# Fitting a nanobody to a DUF4873 domain-containing protein

This site on a Streptomyces DUF4873 domain-containing protein poses a mixed chemical problem. A short helix exposes hydrophobic side chains among polar and charged ones, and beside it runs a loop rich in glutamate. A binder has to cover the greasy patch while leaving the polar groups either water or a new partner.

Target sequence: MTSRYEGDAVLMAGRLQIPVEAHLVTVDPDGWRGSLRGVPTSRVFDLHDSDVLRLSMPDGQVRQVHMEQASHAHESEFTVVPVSGDGPPPFS

Starting nanobody: EVQLVESGGGLVQPGRSLTLSCAASGFTISDYVMGWYRQAPGKQRELVAAIHGGNTNYADSVKGRFTISRDNAKNSIYLQMNSLRPEDTALYYCAALSLTTWRKYWGQGTQVTVSS

Numbering is sequential along each chain, not by an antibody scheme. All complexes are modelled, and all outcomes are predictions from those models rather than measurements.

At the start, binder Val33, Tyr37, Leu47, Ala50, Ala95, Leu97 and Lys104 surround Phe45 on the target helix. CDR3 spans the helix and the loop, while CDR2 meets the loop's acidic end, around target Glu75 and Glu77.

## Candidate 1: Ser30Leu

With Ser30Leu, the nanobody is predicted to bind about as strongly as the starting design. Serine and leucine alike only graze target Glu75 from this CDR1 position, so the extra hydrocarbon apparently finds little to bury. Ser30 stays.

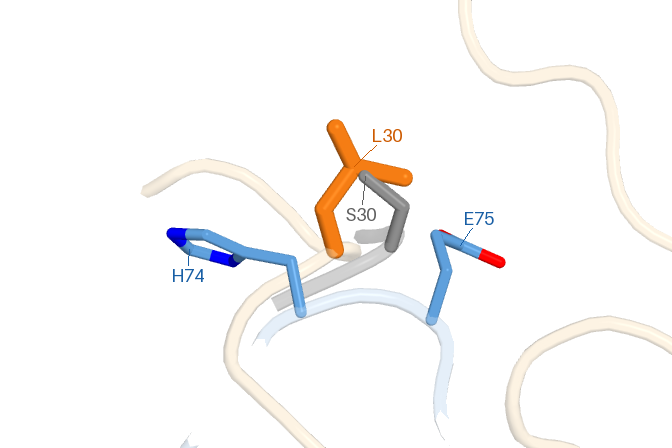
Ser30Leu near target His74 and Glu75, with the old side chain gray, the new one orange and target residues blue. In every panel, a dashed line is a polar contact in that particular model; the discussion ignores those that don't recur across predictions.

## Candidate 2: Thr100Tyr and Trp102Phe

If you make Thr100Tyr and Trp102Phe in CDR3, predicted binding goes down sharply. Binder Thr100 shares a main-chain hydrogen bond with target Ala70 and lies against His72 and Ala73, whereas tyrosine only skims the loop.

Binder Trp102 rests on target Val44, Met67 and Val81 and hydrogen-bonds to the Glu68 backbone. Phenylalanine keeps Met67 and a main-chain bond to target His48, but loses the valines and, lacking a ring NH, the Glu68 bond. Either mutation could be costly, and neither is kept.

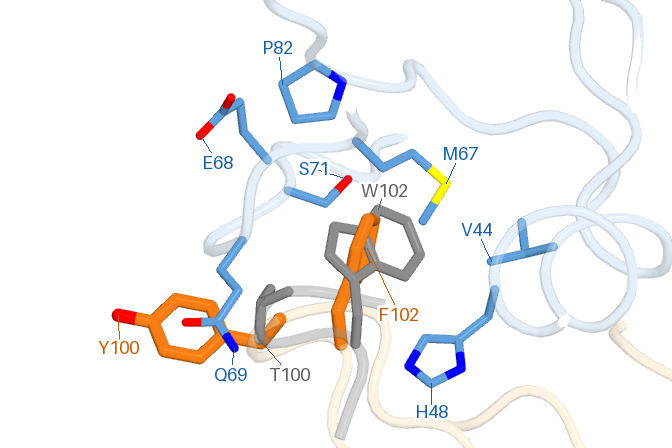
Trp102Phe and Thr100Tyr with target Val44, His48, Met67, Glu68 and Ser71.

## Candidate 3: Leu97Trp and Trp102Ser

Leu97Trp with Trp102Ser is strongly unfavorable for predicted binding. In the working design, CDR3's Leu97 fits against target Val44, Phe45 and His48. Tryptophan might crowd that helix while serine vacates the neighboring hydrophobic patch, but the variant cannot be placed reliably, so this is conjecture. The pair is dropped.

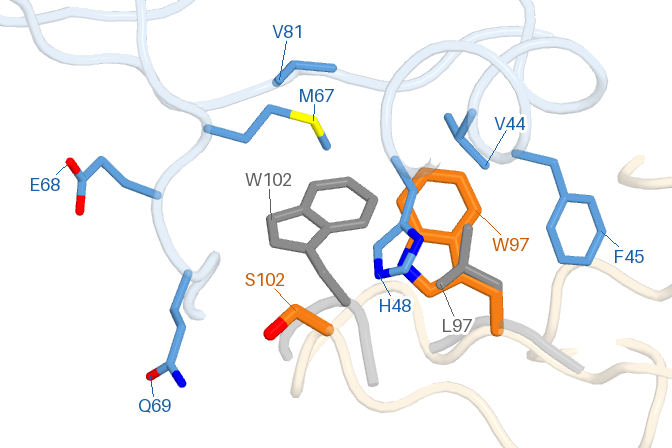
Trp102Ser and Leu97Trp laid onto the earlier design's pose, with target Val44, Phe45, His48 and Met67.

## Candidate 4: Trp102Tyr and Lys104Thr

Built from the working design, the Trp102Tyr and Lys104Thr variant is predicted to be much the weaker binder. Lys104, in CDR3, lies along target Phe45 and His48 and forms a salt bridge with Asp49. Short, neutral threonine cannot supply that charge, and tyrosine offers less surface than tryptophan. No dependable pose emerges to check either idea, and both mutations are discarded.

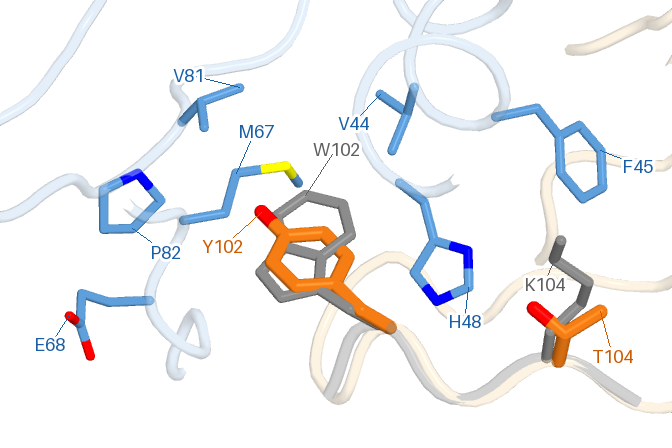
Trp102Tyr and Lys104Thr with target Val44, Phe45, His48 and Met67.

## Candidate 5: Leu99Lys and Trp102Phe

The modelled grip of the Leu99Lys and Trp102Phe variant loosens greatly. Leu99 of CDR3 normally nestles among target Thr41, Val44 and Ala73, none of which could neutralize a lysine. That may compound the loss of the indole, although the variant's position on the target is uncertain. The working design stands.

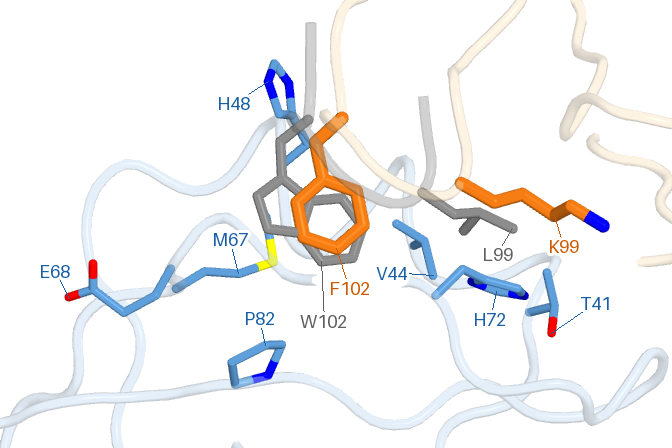
Trp102Phe and Leu99Lys with target Thr41, Val44, His48 and Met67.

## Candidate 6: Gly54Ser and Thr100Ser

Carrying Gly54Ser and Thr100Ser, the nanobody is expected to bind more weakly than the working design. Position 54 in CDR2 makes no lasting contact either way. Binder Ser100 loses the main-chain bond to target Ala70 and the close fit against the loop, while binder Val33 and Trp102 leave target Val44 and Val81, respectively. Threonine's branch may help seat CDR3, though it is not tested alone. Neither mutation stays.

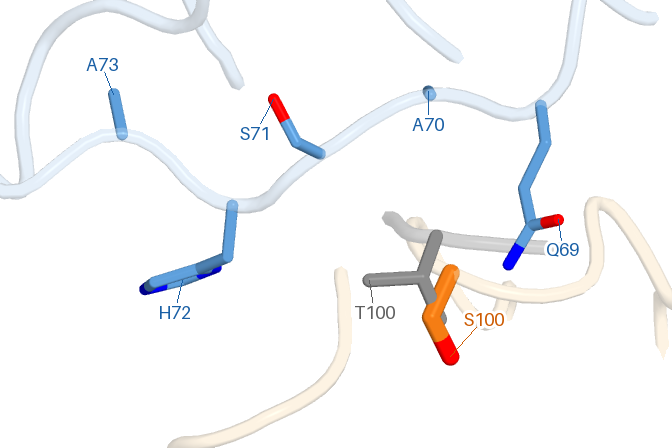
Thr100Ser beside the target loop from Gln69 to Ala73.

## Candidate 7: Asn55Gly

If you make Asn55Gly, predicted binding goes up. The CDR2 asparagine leans on target Glu77, while glycine merely brushes target Ser42, so the contacts do not explain the gain. Glycine tolerates backbone angles that strain other residues and perhaps relaxes this turn. The variant becomes the working design.

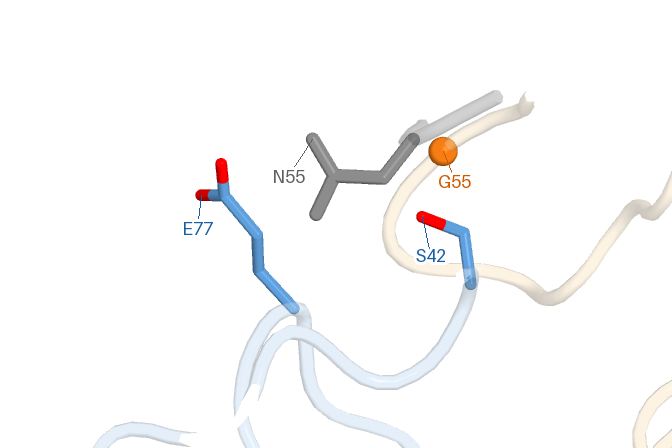
Asn55Gly with target Ser42 and Glu77.

## Candidate 8: Leu99Trp and Thr100Ala

Leu99Trp with Thr100Ala is computed to be highly unfavorable for binding. Binder Trp99 still reaches target Thr41 and Val44 but trades Ala73 for His72, and the backbone of binder Ala100 bonds to target Gln69 instead of Ala70. The binder's unchanged Trp102 also loses target Val81 and its Glu68 bond, suggesting that the disturbance spreads along CDR3. Both mutations are set aside.

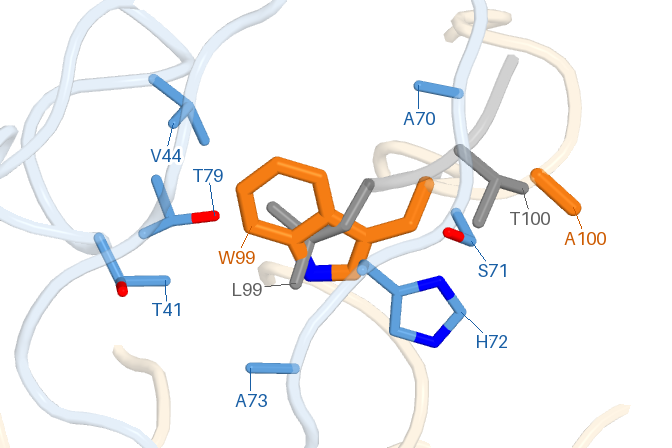
Leu99Trp and Thr100Ala with target Thr41, Val44, Ala70, His72 and Ala73.

## Candidate 9: Leu97Phe and Lys104Asn

The Leu97Phe and Lys104Asn variant of the working design is by far the weaker binder in prediction. Both original side chains cover target Phe45 and His48. A rigid ring may fit there less well than leucine, and asparagine cannot replace the salt bridge to target Asp49. Without a trustworthy pose these remain guesses, and the pair is not kept.

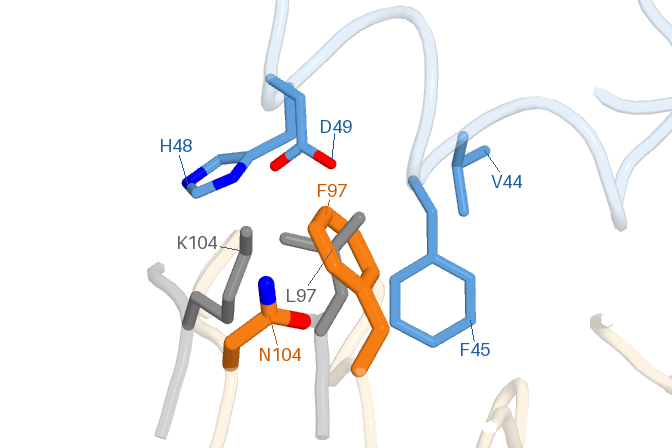
Leu97Phe and Lys104Asn with target Val44, Phe45, His48 and Asp49.

## Candidate 10: Met34Tyr and Gly54Pro

With Met34Tyr and Gly54Pro, the predicted grip tightens. Position 34 in CDR1 hardly meets target Phe45 before or after. In CDR2, proline settles against target Glu77, which glycine only grazes, and binder Asn57 gains a hydrogen bond to target Asp46. Proline may steady the turn, but an indirect contribution from the tyrosine cannot be excluded. Both join Gly55 in the working design.

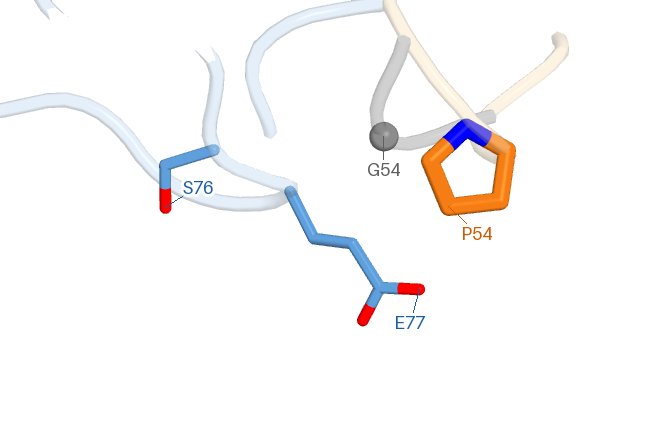
Gly54Pro with target Ser76 and Glu77.

## Candidate 11: Thr56Glu and Ala96Val

The nanobody with Thr56Glu and Ala96Val is predicted to bind more weakly than the working design. These positions remain at the fringes of target Ser42 and Phe45, respectively, but binder Ala95 comes away from Phe45. Valine may nudge the base of CDR3, or a new negative charge in CDR2 may suit this acidic site poorly. Neither is retained.

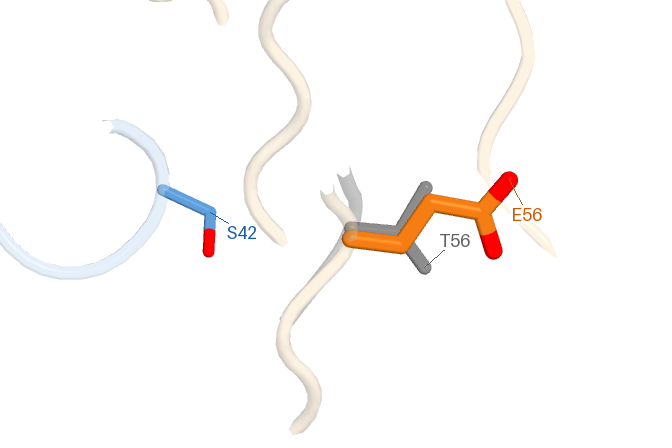
Thr56Glu near target Ser42.

## Candidate 12: Val33Leu and His52Phe

If you make Val33Leu and His52Phe, computed binding goes down. The CDR1 leucine touches target Thr41, Val44 and Phe45, just as valine does. In CDR2, phenylalanine keeps target Thr41 but gives up histidine's contact with Glu75 and its hydrogen bond to the Ser76 backbone. Target Glu75 also loses its hydrogen bond from binder Gly53 and its salt bridge with binder Arg70. That frayed polar network may be the cost, and the pair is dropped.

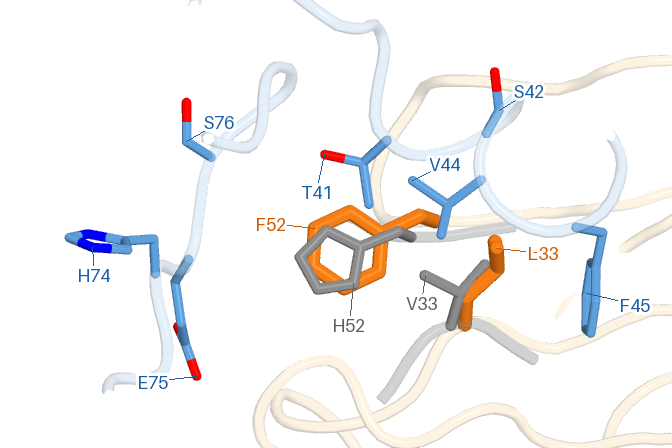
Val33Leu and His52Phe with target Thr41, Val44, Phe45, Glu75 and Ser76.

## Candidate 13: His52Phe and Trp102Leu

His52Phe with Trp102Leu is unfavorable for modelled binding. Phenylalanine again lacks the bond to target Ser76. Leucine preserves the main-chain bond to target His48 but lies against Gln69, abandoning Val44, Met67, Val81 and the Glu68 bond. Hydrophobicity alone seems unable to reproduce the indole's fit, though either mutation may contribute. The working design is unchanged.

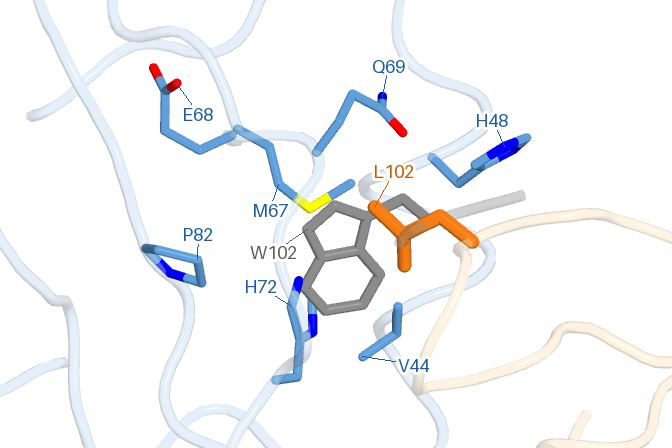
Trp102Leu with target Val44, His48, Met67, Glu68 and Gln69.

## Candidate 14: Ser30Lys and Gly35Thr

Made from the working design, the Ser30Lys and Gly35Thr variant is expected to be a much weaker binder. Lysine lies against target Glu75, as serine now does, without forming a salt bridge. Threonine presses on target Phe45, while binder Leu47 shifts from that ring to target Asp46 and binder Val33 leaves target Val44.

Added bulk at 35 plausibly displaces the helix, and a new salt bridge from binder Arg45 to target Asp49 does not rescue the variant. Both CDR1 mutations are discarded.

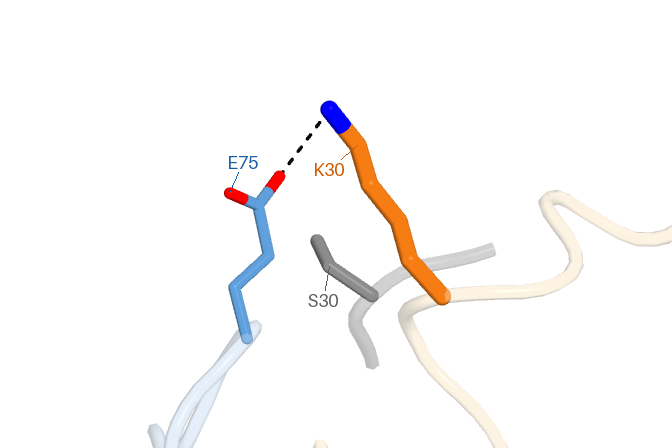
Ser30Lys beside target Glu75.

## Candidate 15: His52Arg and Ala96Ile

The computed grip of the His52Arg and Ala96Ile variant loosens. Arginine keeps target Thr41 and Glu75 and bonds to the backbone of His74 instead of Ser76, but gains no salt bridge. Isoleucine, like alanine, scarcely reaches target Phe45, and binder Thr100 slips off target Ala73. These small shifts do not identify a cause, and neither mutation is kept.

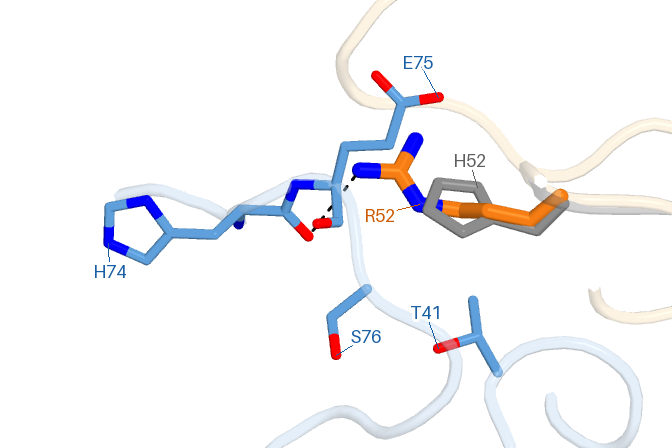
His52Arg with target Thr41, His74, Glu75 and Ser76.

## Candidate 16: Trp102His

With Trp102His alone, the nanobody is predicted to bind far more weakly than the working design. Histidine hydrogen-bonds to target His48 and touches Gln69, but loses Val44, Met67, Val81 and the Glu68 bond. Even binder His52 and Gly53 lose contacts with target Glu75. This single mutation isolates the tryptophan's importance: the smaller, more polar ring probably cannot span helix and loop. Trp102 stays.

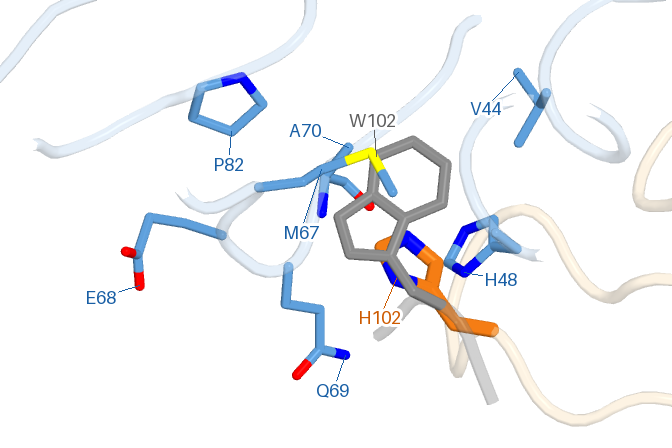
Trp102His with target Val44, His48, Met67, Glu68 and Gln69.

## Candidate 17: Ser30Asn and His52Thr

If you make Ser30Asn and His52Thr, predicted binding stays roughly put. Asparagine eases away from target Glu75, and threonine holds target Thr41 and Glu75 without the Ser76 hydrogen bond. Binder Pro54 now rests on Ser76, which may compensate. Histidine's bond therefore looks dispensable, but the working design remains as it is.

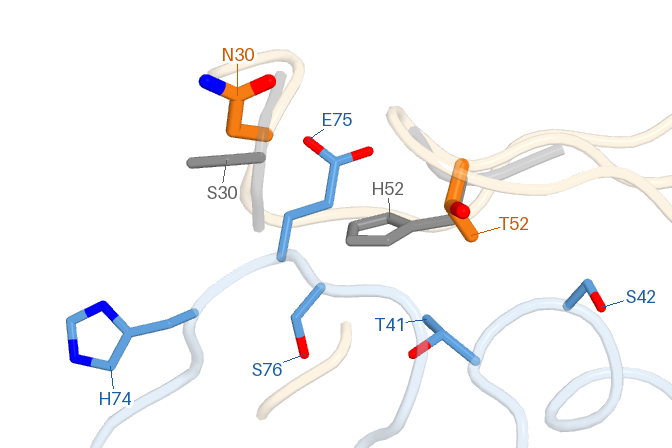
His52Thr and Ser30Asn with target Thr41, Glu75 and Ser76.

## Candidate 18: His52Tyr and Pro54Ser

His52Tyr with Pro54Ser is favorable for predicted binding. Tyrosine spreads across target Thr41, Glu75 and Ser76, and serine replaces proline's packing with backbone and side-chain hydrogen bonds to target Glu77. Binder Asn57 now bonds to target Ser42 instead of Asp46.

These gains apparently outweigh the costs at target Glu75, which loses its bond from binder Gly53 and sits near the like charge of binder Asp31. Serine at 54 makes no lasting contact in candidate 6, so its role probably depends on its neighbors. Both mutations are carried forward.

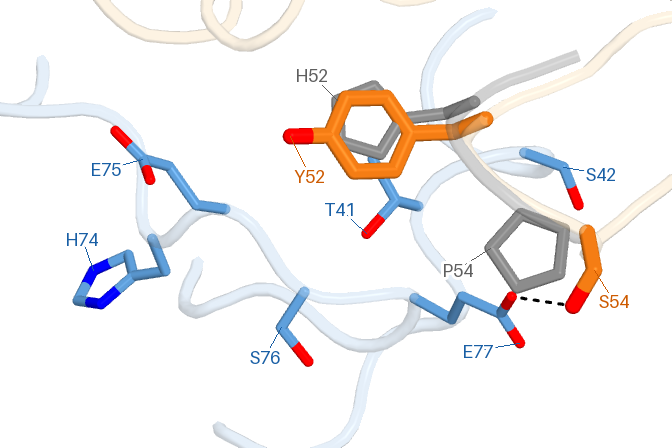
His52Tyr and Pro54Ser with target Thr41, Ser42, Glu75, Ser76 and Glu77.

## Candidate 19: Ile51Val and Leu99Glu

Built on that working design, the Ile51Val and Leu99Glu variant is predicted to be far weaker. Position 51 in CDR2 loses only a glancing touch on target Ser42. Glutamate keeps target Ala73 but withdraws from Thr41 and Val44, and a new bond from binder Lys104 to target His48 does not make up the difference. A carboxylate in a largely nonpolar niche is the likelier cause, though it is not isolated. The pair is rejected.

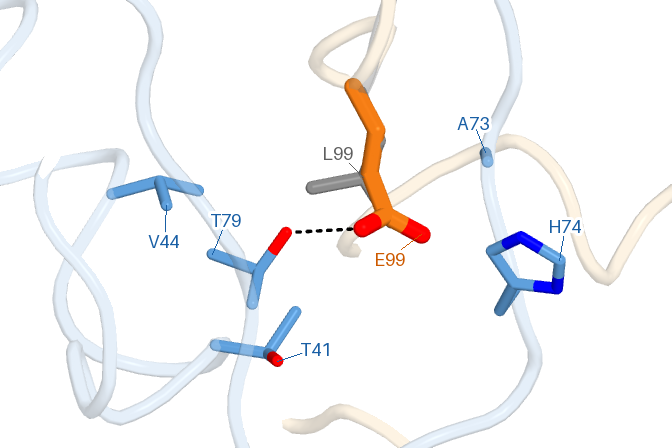
Leu99Glu with target Thr41, Val44 and Ala73.

## The resulting design

The best design is candidate 18, which carries Met34Tyr, His52Tyr, Gly54Ser and Asn55Gly and is predicted to bind far better than the starting nanobody.

Final sequence: EVQLVESGGGLVQPGRSLTLSCAASGFTISDYVYGWYRQAPGKQRELVAAIYGSGTNYADSVKGRFTISRDNAKNSIYLQMNSLRPEDTALYYCAALSLTTWRKYWGQGTQVTVSS

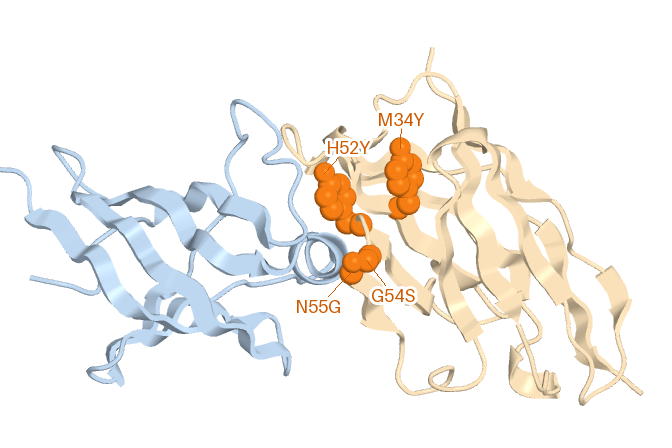
The whole final complex, with the target pale blue, the binder pale orange and side chains that differ from the start as orange spheres.

## What this target wants

The predictions favor keeping the original cradle for target Phe45, including binder Val33, Tyr37, Leu47, Ala50, Ala95 and Leu97. In CDR3 they favor Trp102, whose broad ring and NH tie helix to loop, along with aliphatic Leu99, branched Thr100 and a positive Lys104 facing target Asp49. The evidence is firmest for Trp102, since the others change only in pairs.

The predicted gains center on CDR2: glycine at 55, and tyrosine at 52 together with serine at 54, which offer an aromatic face and small hydrogen-bond donors to the target's acidic loop. The predictions argue against smaller side chains at binder position 102 and, more tentatively, against charge or a large ring at 99, phenylalanine or arginine at 52, loss of the charge at 104, and added bulk at 35, 96 or 97.